Interviewer: Which surface of the target does this binder cover?

Designer: The target is the toxin HigB-2 from an Omnitrophica bacterium. The binder, a nanobody, lies across one exposed helix and reaches the strand at the start of the chain. Every structure and outcome we discuss is a computed prediction, with no measurement behind it.

Interviewer: The target sequence is: MQFIETTVFTKLICELLSEKEYWGLQTALAGNPKAGDLIPGGRGLRKIRWRSGKKGKGKSGGIRVIYYCFSTERLYMIYAYEKSKQGDLTKHQLKVLSAYVVKGVL

The starting nanobody is: EVQLVESGGGLVQAGGSLRLFCAASGFTVSDYTIAWLRQAPGKRREWVALIYPNGKLVYADSVKDRFTISRDNAKNTVSLQMNSLKPEDTAIYFCARFNNYEFDLWGQGTQVTVSS

Predicted starting complex, target first:
């Protein structure tokens, strides 16, 4: 089972989740690689919501993790963002991230 | 009270084998995902093996085909059989319980040292 991270994902996830929270995300996805919802127009990108305690006590804020399920044994961890900063990916972001998958992250 | 207790760590020569045990008390081990993680000196902690309530097994690629996670529901334990050990397997090994959101229970860890 592989979790292949983009360089941008690696930086973002370190800022957004503790190590413990990230291990939890990996454990959930390893158990169900297709747990995230397919993003309309995302060319197979999936979005999953995850909890973050890093940004403050009692905050109900979560993050969104964008990933691609290449197989049940290989996931590409593409992007992450705080729900409080944006609700959905912009059309431009979605185009860029989708091109990443098509171009050959795979 | 709920707890996890690891045992079975020790010193072993490269190519050897070792079996770790994780004893659970205060809860039924088969109701949760149980993980083995390890932390080598100067490195980040990493997961190595997972067992899910439905019996699904997942391994990190670095240990696949050498390590086997298993569960004994009668003894309420999870074990890790480690074969063909290498010096890079030297680490503190932890078992942990996953409640579908986070690892909410950890053992104290058991040291595994593999000499060349």
């Amino acid at each position: 089972m592989q979790f292949i991270e983009t360089t941008v994902f690696t930086k973002l996830i370190c800022e957004l989740l503790s190590e413990k929270e990230y291990w939890g995300l990996q454990t959930a996805l390893a158990g169900n690689p297709k747990a995230g919802d397919l993003i309309p127009g995302g060319r197979g990108l999936r979005k999953i919501r995850w909890r973050s305690g890093k940004k403050g006590k009692g905050k109900s804020g979560g993050i969104r993790v964008i990933y691609y399920c290449f197989s049940t044994e290989r996931l590409y961890m593409i992007y992450a963002y705080e729900k409080s900063k944006q609700g959905d990916l912009t059309k431009h972001q979605l185009k860029v991230l989708s091109a990443y998958v098509v171009k050959g992250v795979l | 009270e709920v707890q996890l207790v690891e045992s079975g760590g020790g010193l072993v020569q490269a190519g050897g084998s070792l079996r770790l045990f994780c004893a659970a008390s205060g809860f039924t081990v088969s109701d949760y995902t149980i993980a083995w993680l390890r932390q080598a000196p100067g490195k980040r902690r990493e997961w190595v093996a997972l067992i899910y309530p439905n019996g699904k097994l997942v391994y990190a690629d670095s240990v696949k085909d050498r390590f086997t996670i298993s569960r004994d529901n009668a003894k309420n334990t999870v074990s890790l059989q480690m074969n063909s050990l290498k010096p890079e397997d030297t680490a503190i090994y932890f078992c942990a319980r996953f409640n579908n959101y986070e690892f909410d229970l950890w053992g104290q860890g058991t040291q595994v040292t593999v000499s060349s």

How do they fit together?

Designer: I number each chain sequentially, without an antibody numbering scheme. The binder's framework residues Leu37, Arg45 and Trp106 gather around target Trp23, while its Trp47 lies against target Met1 and Phe3. Its CDR2 loop covers Thr27, Ala30 and Gly31 on the helix, and CDR3 covers the stretch from Trp23 to Ala28.

Interviewer: Take the binder mutant Leu50→Gln + Asn100→Leu. What do the original residues touch?

Designer: Leu50 in CDR2 rests on target Thr27, and Asn100 in CDR3 grazes target Trp50. The mutant is predicted to bind far worse than the starting design. It has no reliable modelled placement, so there are no new contacts to read, and either mutation could be responsible.

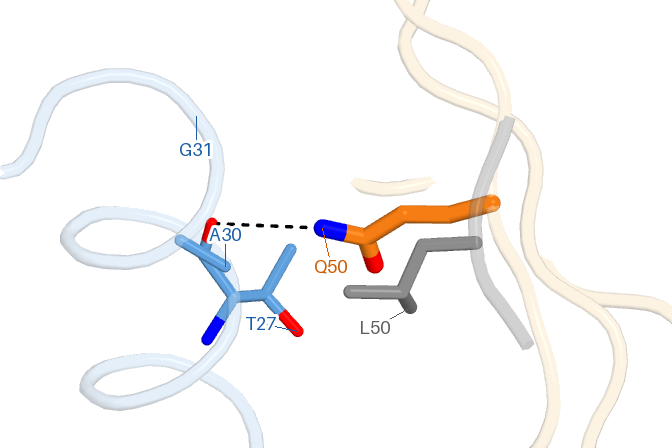
Leu50→Gln near target Thr27, Ala30 and Gly31, with the old side chain gray, the new one orange and target residues blue. Each close-up shows one of several predicted models, with close polar atoms joined by dashes; the text counts only contacts that most of the models share.

Interviewer: What about Asn100→Trp + Asp104→Pro?

Designer: Asn100 has only that light touch on target Trp50, and Asp104, also in CDR3, has no lasting contact. Predicted affinity decreases sharply, and the complex is too uncertain to interpret. A bulky ring might crowd the interface, or proline might distort the loop.

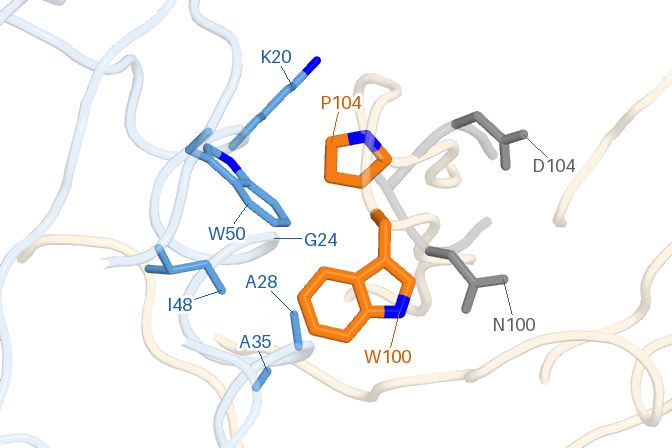
Asn100→Trp + Asp104→Pro, with target residues including Lys20, Gly24 and Trp50.

Interviewer: And Leu50→Tyr + Phe98→Tyr?

Designer: Leu50 meets target Thr27, and Phe98 in CDR3 lies over target Gly24, Thr27 and Ala28. This pair is expected to hurt badly. Again no dependable arrangement emerges. Both side chains grow close to the helix, so crowding is plausible, though I cannot assign it to either.

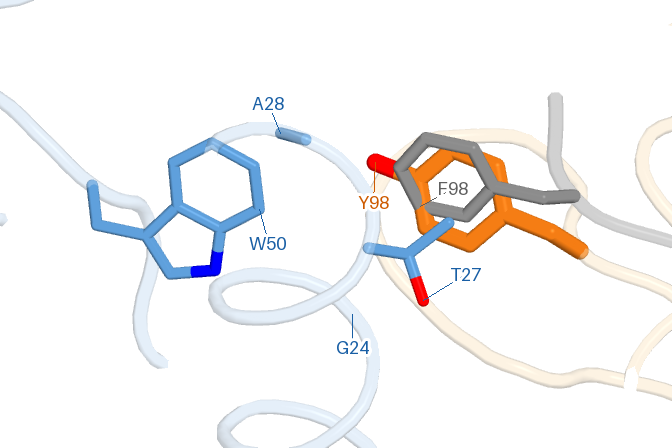
Phe98→Tyr beside target Gly24, Thr27, Ala28 and Trp50.

Interviewer: What happens with Phe103→Leu?

Designer: Phe103 in CDR3 leans on target Trp23 and Thr27. Predicted affinity increases, and this mutant becomes the running best. Leu103 keeps Trp23 and reaches target Lys20. Nearby, the binder's Phe98 trades Thr27 for Trp23, and its Tyr101 gains Gly24 and Thr27. I infer that a smaller hydrophobic side chain lets the loop settle more comfortably along the helix.

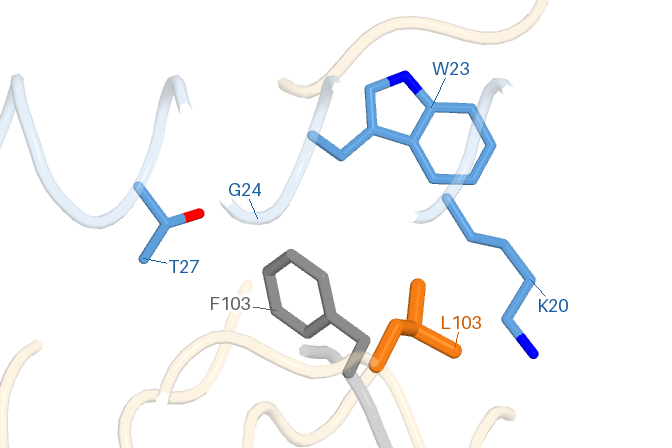
Phe103→Leu among target Lys20, Trp23, Gly24 and Thr27.

Interviewer: With Leu103 in place, how does Tyr52→Asn fare?

Designer: Tyr52 in CDR2 covers target Thr27 and Gly31 and hydrogen-bonds to the backbone of both. The mutation brings a large decrease in predicted affinity. Asn52 holds no steady contact. The binder also loses a salt bridge from Arg44 to target Glu19 and a hydrogen bond from Trp47 to target Gln26. Asparagine can form hydrogen bonds, but probably lacks the reach and flat surface needed here.

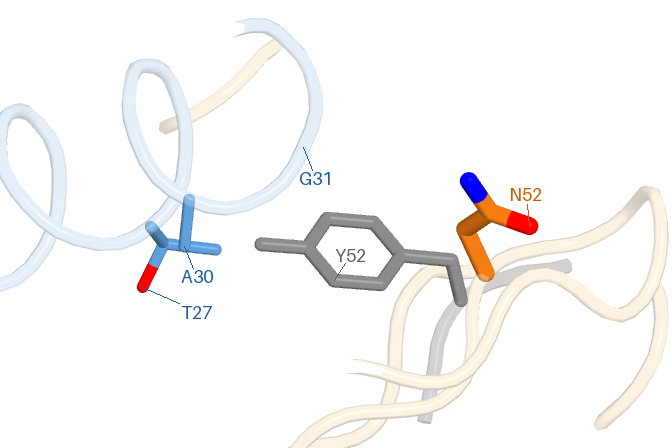
Tyr52→Asn facing target Thr27, Ala30 and Gly31.

Interviewer: What about Tyr101→Ser?

Designer: Tyr101 in CDR3 spreads over target Gly24, Thr27, Ala28 and Trp50. Predicted affinity is essentially unchanged, and the running best stays. Ser101 retains Gly24 and Trp50, while the binder's Phe98 picks up Thr27. That may compensate for the missing ring in this version of the loop.

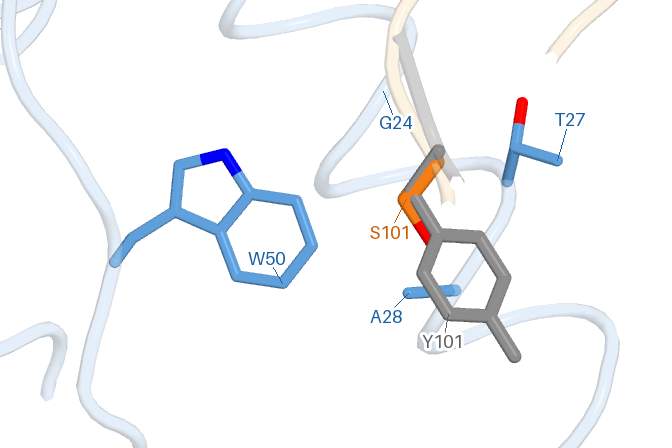
Tyr101→Ser with target Gly24, Thr27, Ala28 and Trp50.

Interviewer: And Lys56→Thr + Tyr59→Phe?

Designer: Both sit in CDR2. Lys56 hydrogen-bonds to the backbone of target Ala30 and Gly31, and Tyr59 pairs backbone to backbone with target Met1. The mutant is predicted to bind worse. Phe59 keeps the pairing, but Thr56 loses touch with the target, and the binder's Arg44 salt bridge disappears. I suspect threonine is too short to reach the end of the helix, although the mutations are not tested separately.

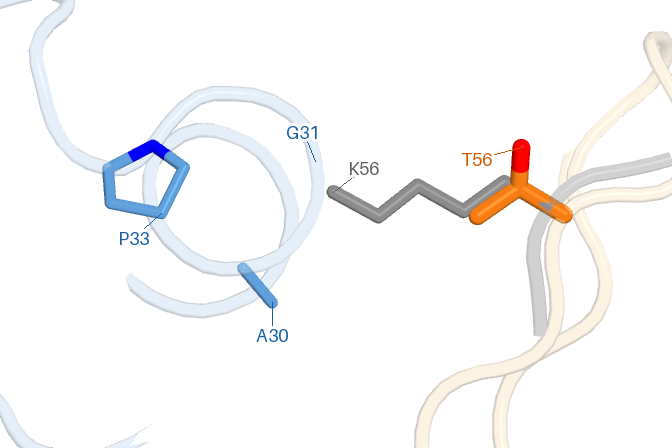
Lys56→Thr near target Ala30, Gly31 and Pro33.

Interviewer: Suppose the mutant is Phe98→Leu + Tyr101→Ser.

Designer: In the running best, Phe98 touches target Trp23 and Gly24, and Tyr101 spans the helix and target Trp50. Together the mutations are expected to hurt a great deal, and the binder's position becomes uncertain. Since Ser101 alone makes little difference, suspicion falls on Leu98, or on removing both rings at once.

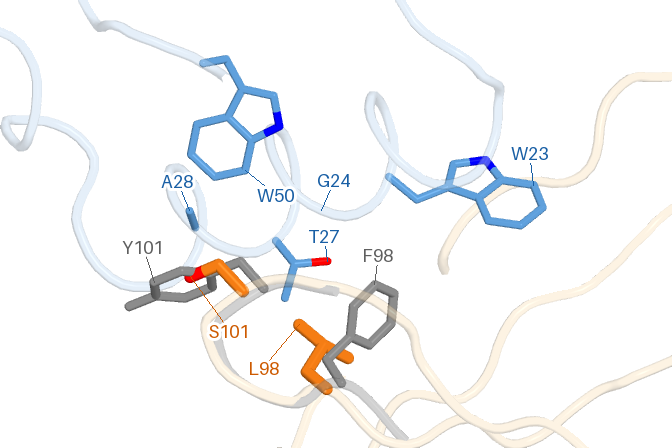
Phe98→Leu + Tyr101→Ser over target Trp23, Gly24, Thr27, Ala28 and Trp50.

Interviewer: What does Ile34→Thr + Glu102→Gln do?

Designer: Neither Ile34 in CDR1 nor Glu102 in CDR3 consistently touches the target. The mutant is predicted to bind about as well, and it is not carried forward. The replacements also stay clear of the target, which probably explains the indifference. The binder's Asp61 lets go of target Gln2, and its Tyr101 of Gly24, at no evident cost.

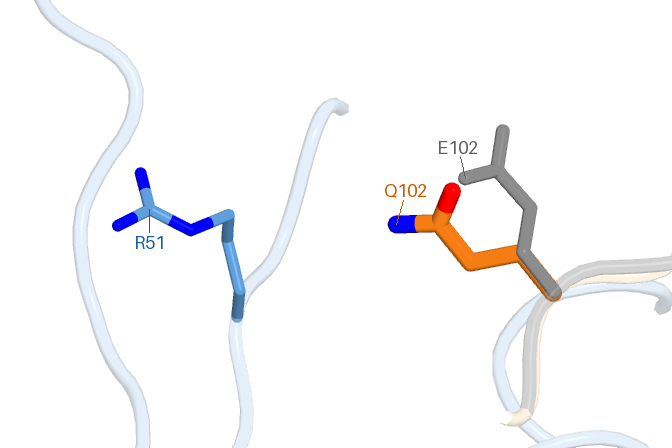
Glu102→Gln shown with target Arg51.

Interviewer: How about Phe98→Gln + Asn99→Arg?

Designer: Phe98 sits against target Trp23 and Gly24, while its neighbour Asn99 has no stable contact. This pair is expected to help, and it joins Leu103 in the running best. Gln98 lies on Gly24 and Thr27, and Arg99 stays off the target. The binder's Tyr101 gains a backbone hydrogen bond to target Trp50 and contact with Arg51, and its Glu102 meets target Lys20.

The loop seems to reseat, outweighing the loss of the Arg44 salt bridge and of hydrogen bonds from Trp47 to target Gln26 and Lys56 to target Ala30. This comparison cannot divide the credit between the mutations.

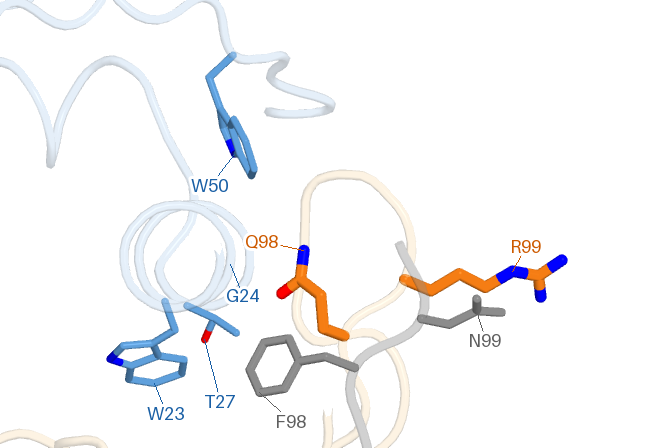
Phe98→Gln + Asn99→Arg near target Trp23, Gly24, Thr27 and Trp50.

Interviewer: In that setting, what about the reversal Leu103→Phe?

Designer: Leu103 now contacts target Trp23 and Gly24 and shares a backbone hydrogen bond with target Lys20. Predicted affinity decreases. Phe103 keeps only Trp23, and the binder's Arg45 loses its backbone hydrogen bond to that residue, although the bonds to target Gln26 and Ala30 return. As in the earlier comparison, the ring seems to fit against the helix less well than leucine.

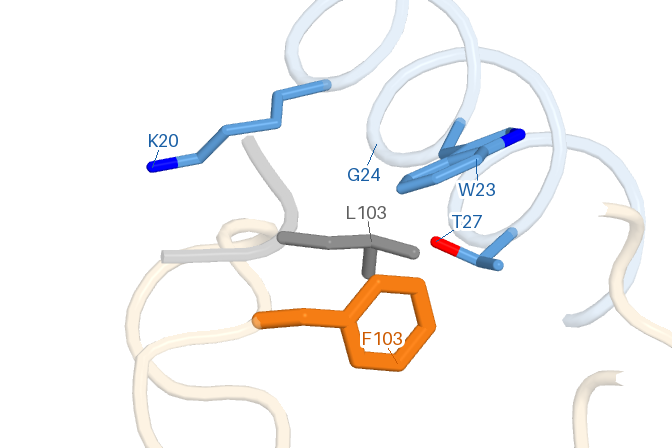
Leu103→Phe beside target Lys20, Trp23, Gly24 and Thr27.

Interviewer: And Gln98→Phe + Leu103→Phe?

Designer: Gln98 touches target Gly24 and Thr27, and Leu103 holds target Lys20, Trp23 and Gly24. This mutant is predicted to bind much worse. Phe98 touches the same residues as glutamine, and Phe103 meets Trp23 and Thr27, but the Lys20 bond goes. So do the binder's Tyr101 hydrogen bond to target Trp50 and its contact with Arg51. The drop exceeds that for Phe103 alone, suggesting that Gln98 matters, perhaps by letting the loop reach that strand.

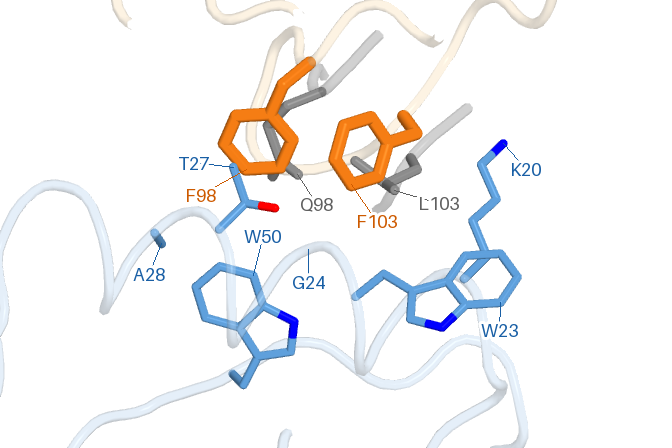
Gln98→Phe + Leu103→Phe, with target residues including Lys20, Trp23, Thr27 and Trp50.

Interviewer: What of Tyr101→Arg + Leu103→Phe?

Designer: Tyr101 lies against target Trp50 and Arg51, with its backbone bonded to Trp50, and Leu103 sits by target Lys20, Trp23 and Gly24. Predicted affinity decreases steeply, with no trustworthy complex to inspect. Phe103 alone costs less, so Arg101 probably adds to the damage. Repulsion from target Arg49 and Arg51 is one possible reason.

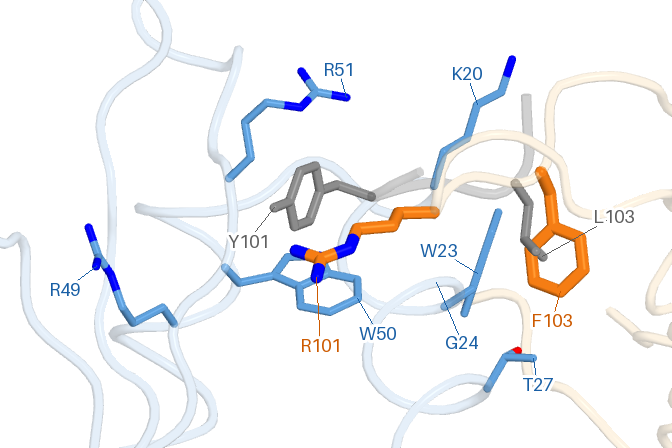
Tyr101→Arg + Leu103→Phe, with target residues including Trp23, Arg49, Trp50 and Arg51.

Interviewer: Consider Leu50→Ser + Asn100→Asp.

Designer: Leu50 rests on target Thr27, and Asn100 brushes target Trp50. The mutant is predicted to bind better, so both mutations enter the running best. Ser50 only skims Thr27, and Asp100 still only skims Trp50. The binder's Trp47 gains target Ala30, while its Thr33 leaves Thr27 and its Val58 leaves Met1.

These contacts do not really explain the gain. Serine may relieve crowding, or aspartate may suit the nearby positive strand. Either idea fits the earlier mutants with glutamine or tyrosine at 50 and leucine or tryptophan at 100, but neither mutation is isolated.

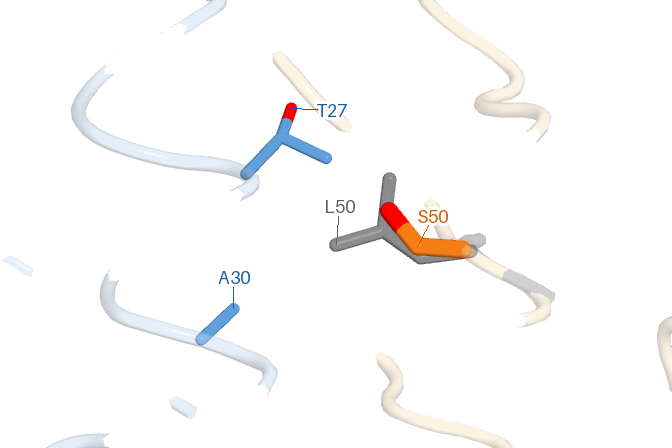
Leu50→Ser opposite target Thr27 and Ala30.

Interviewer: What happens with Tyr52→His + Lys56→Asn?

Designer: Tyr52 still covers and hydrogen-bonds to target Thr27 and Gly31, and Lys56 bonds to the Gly31 backbone. The pair is expected to hurt. His52 keeps the surface contact without the hydrogen bonds, and Asn56 hardly reaches Gly31. Both replacements are shorter, so lost reach to the backbone is the likely cause, with each one's share unknown.

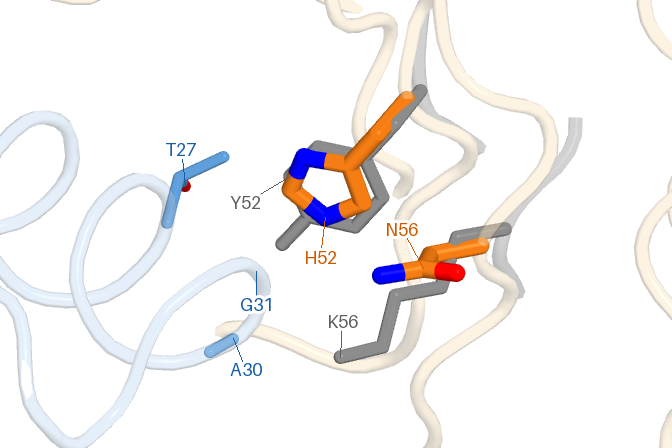
Tyr52→His + Lys56→Asn near target Thr27, Ala30 and Gly31.

Interviewer: And Tyr101→Gln?

Designer: Tyr101 lies on target Trp50 and Arg51 and bonds to Trp50 through its backbone. Predicted affinity decreases here. Gln101 keeps both interactions with Trp50 and swaps the side-on contact with Arg51 for a hydrogen bond to its backbone. The binder's Gln98 also gains a bond to the target's Gly24 backbone. I infer that the ring against Arg51 is worth more than these bonds. Serine is tolerated in the earlier loop, where that contact is absent.

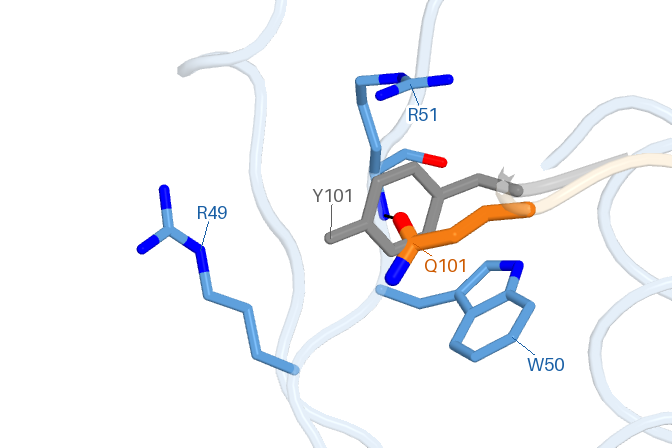
Tyr101→Gln alongside target Arg49, Trp50 and Arg51.

Interviewer: Which design comes out best overall?

Designer: The one carrying Leu50→Ser + Phe98→Gln + Asn99→Arg + Asn100→Asp + Phe103→Leu. It is predicted to bind far better than the start, and its interface is modelled with confidence.

Its sequence is: EVQLVESGGGLVQAGGSLRLFCAASGFTVSDYTIAWLRQAPGKRREWVASIYPNGKLVYADSVKDRFTISRDNAKNTVSLQMNSLKPEDTAIYFCARQRDYELDLWGQGTQVTVSS

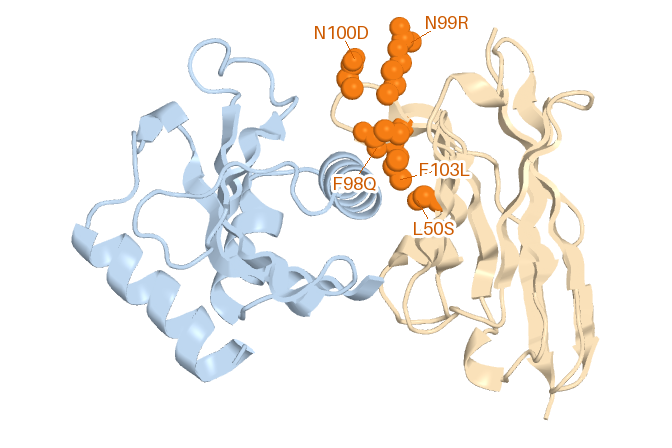
The final complex, with the target pale blue, the binder pale orange and the side chains that differ from the start as orange spheres.

Interviewer: So what does this target want from a binder?

Designer: The predictions favor enclosing target Trp23 with the binder's Leu37, Arg45, Trp106 and a compact hydrophobic residue at 103, where leucine outperforms phenylalanine. The binder's Trp47 and Tyr59 backbone hold the start of the target chain throughout the improvements, though their importance is untested. At the helix end around target Gly31, the predictions favor side chains long enough to hydrogen-bond to the backbone, namely Tyr52 and probably Lys56.

In CDR3, they favor glutamine at 98, alongside Arg99, and tyrosine at 101 against target Trp50 and Arg51. A small serine at 50 and an acidic aspartate at 100 are favored as a pair. They argue against shortening 52 or 56 and against arginine at 101, and, less certainly because those mutations come paired, against added bulk at 50 or 100.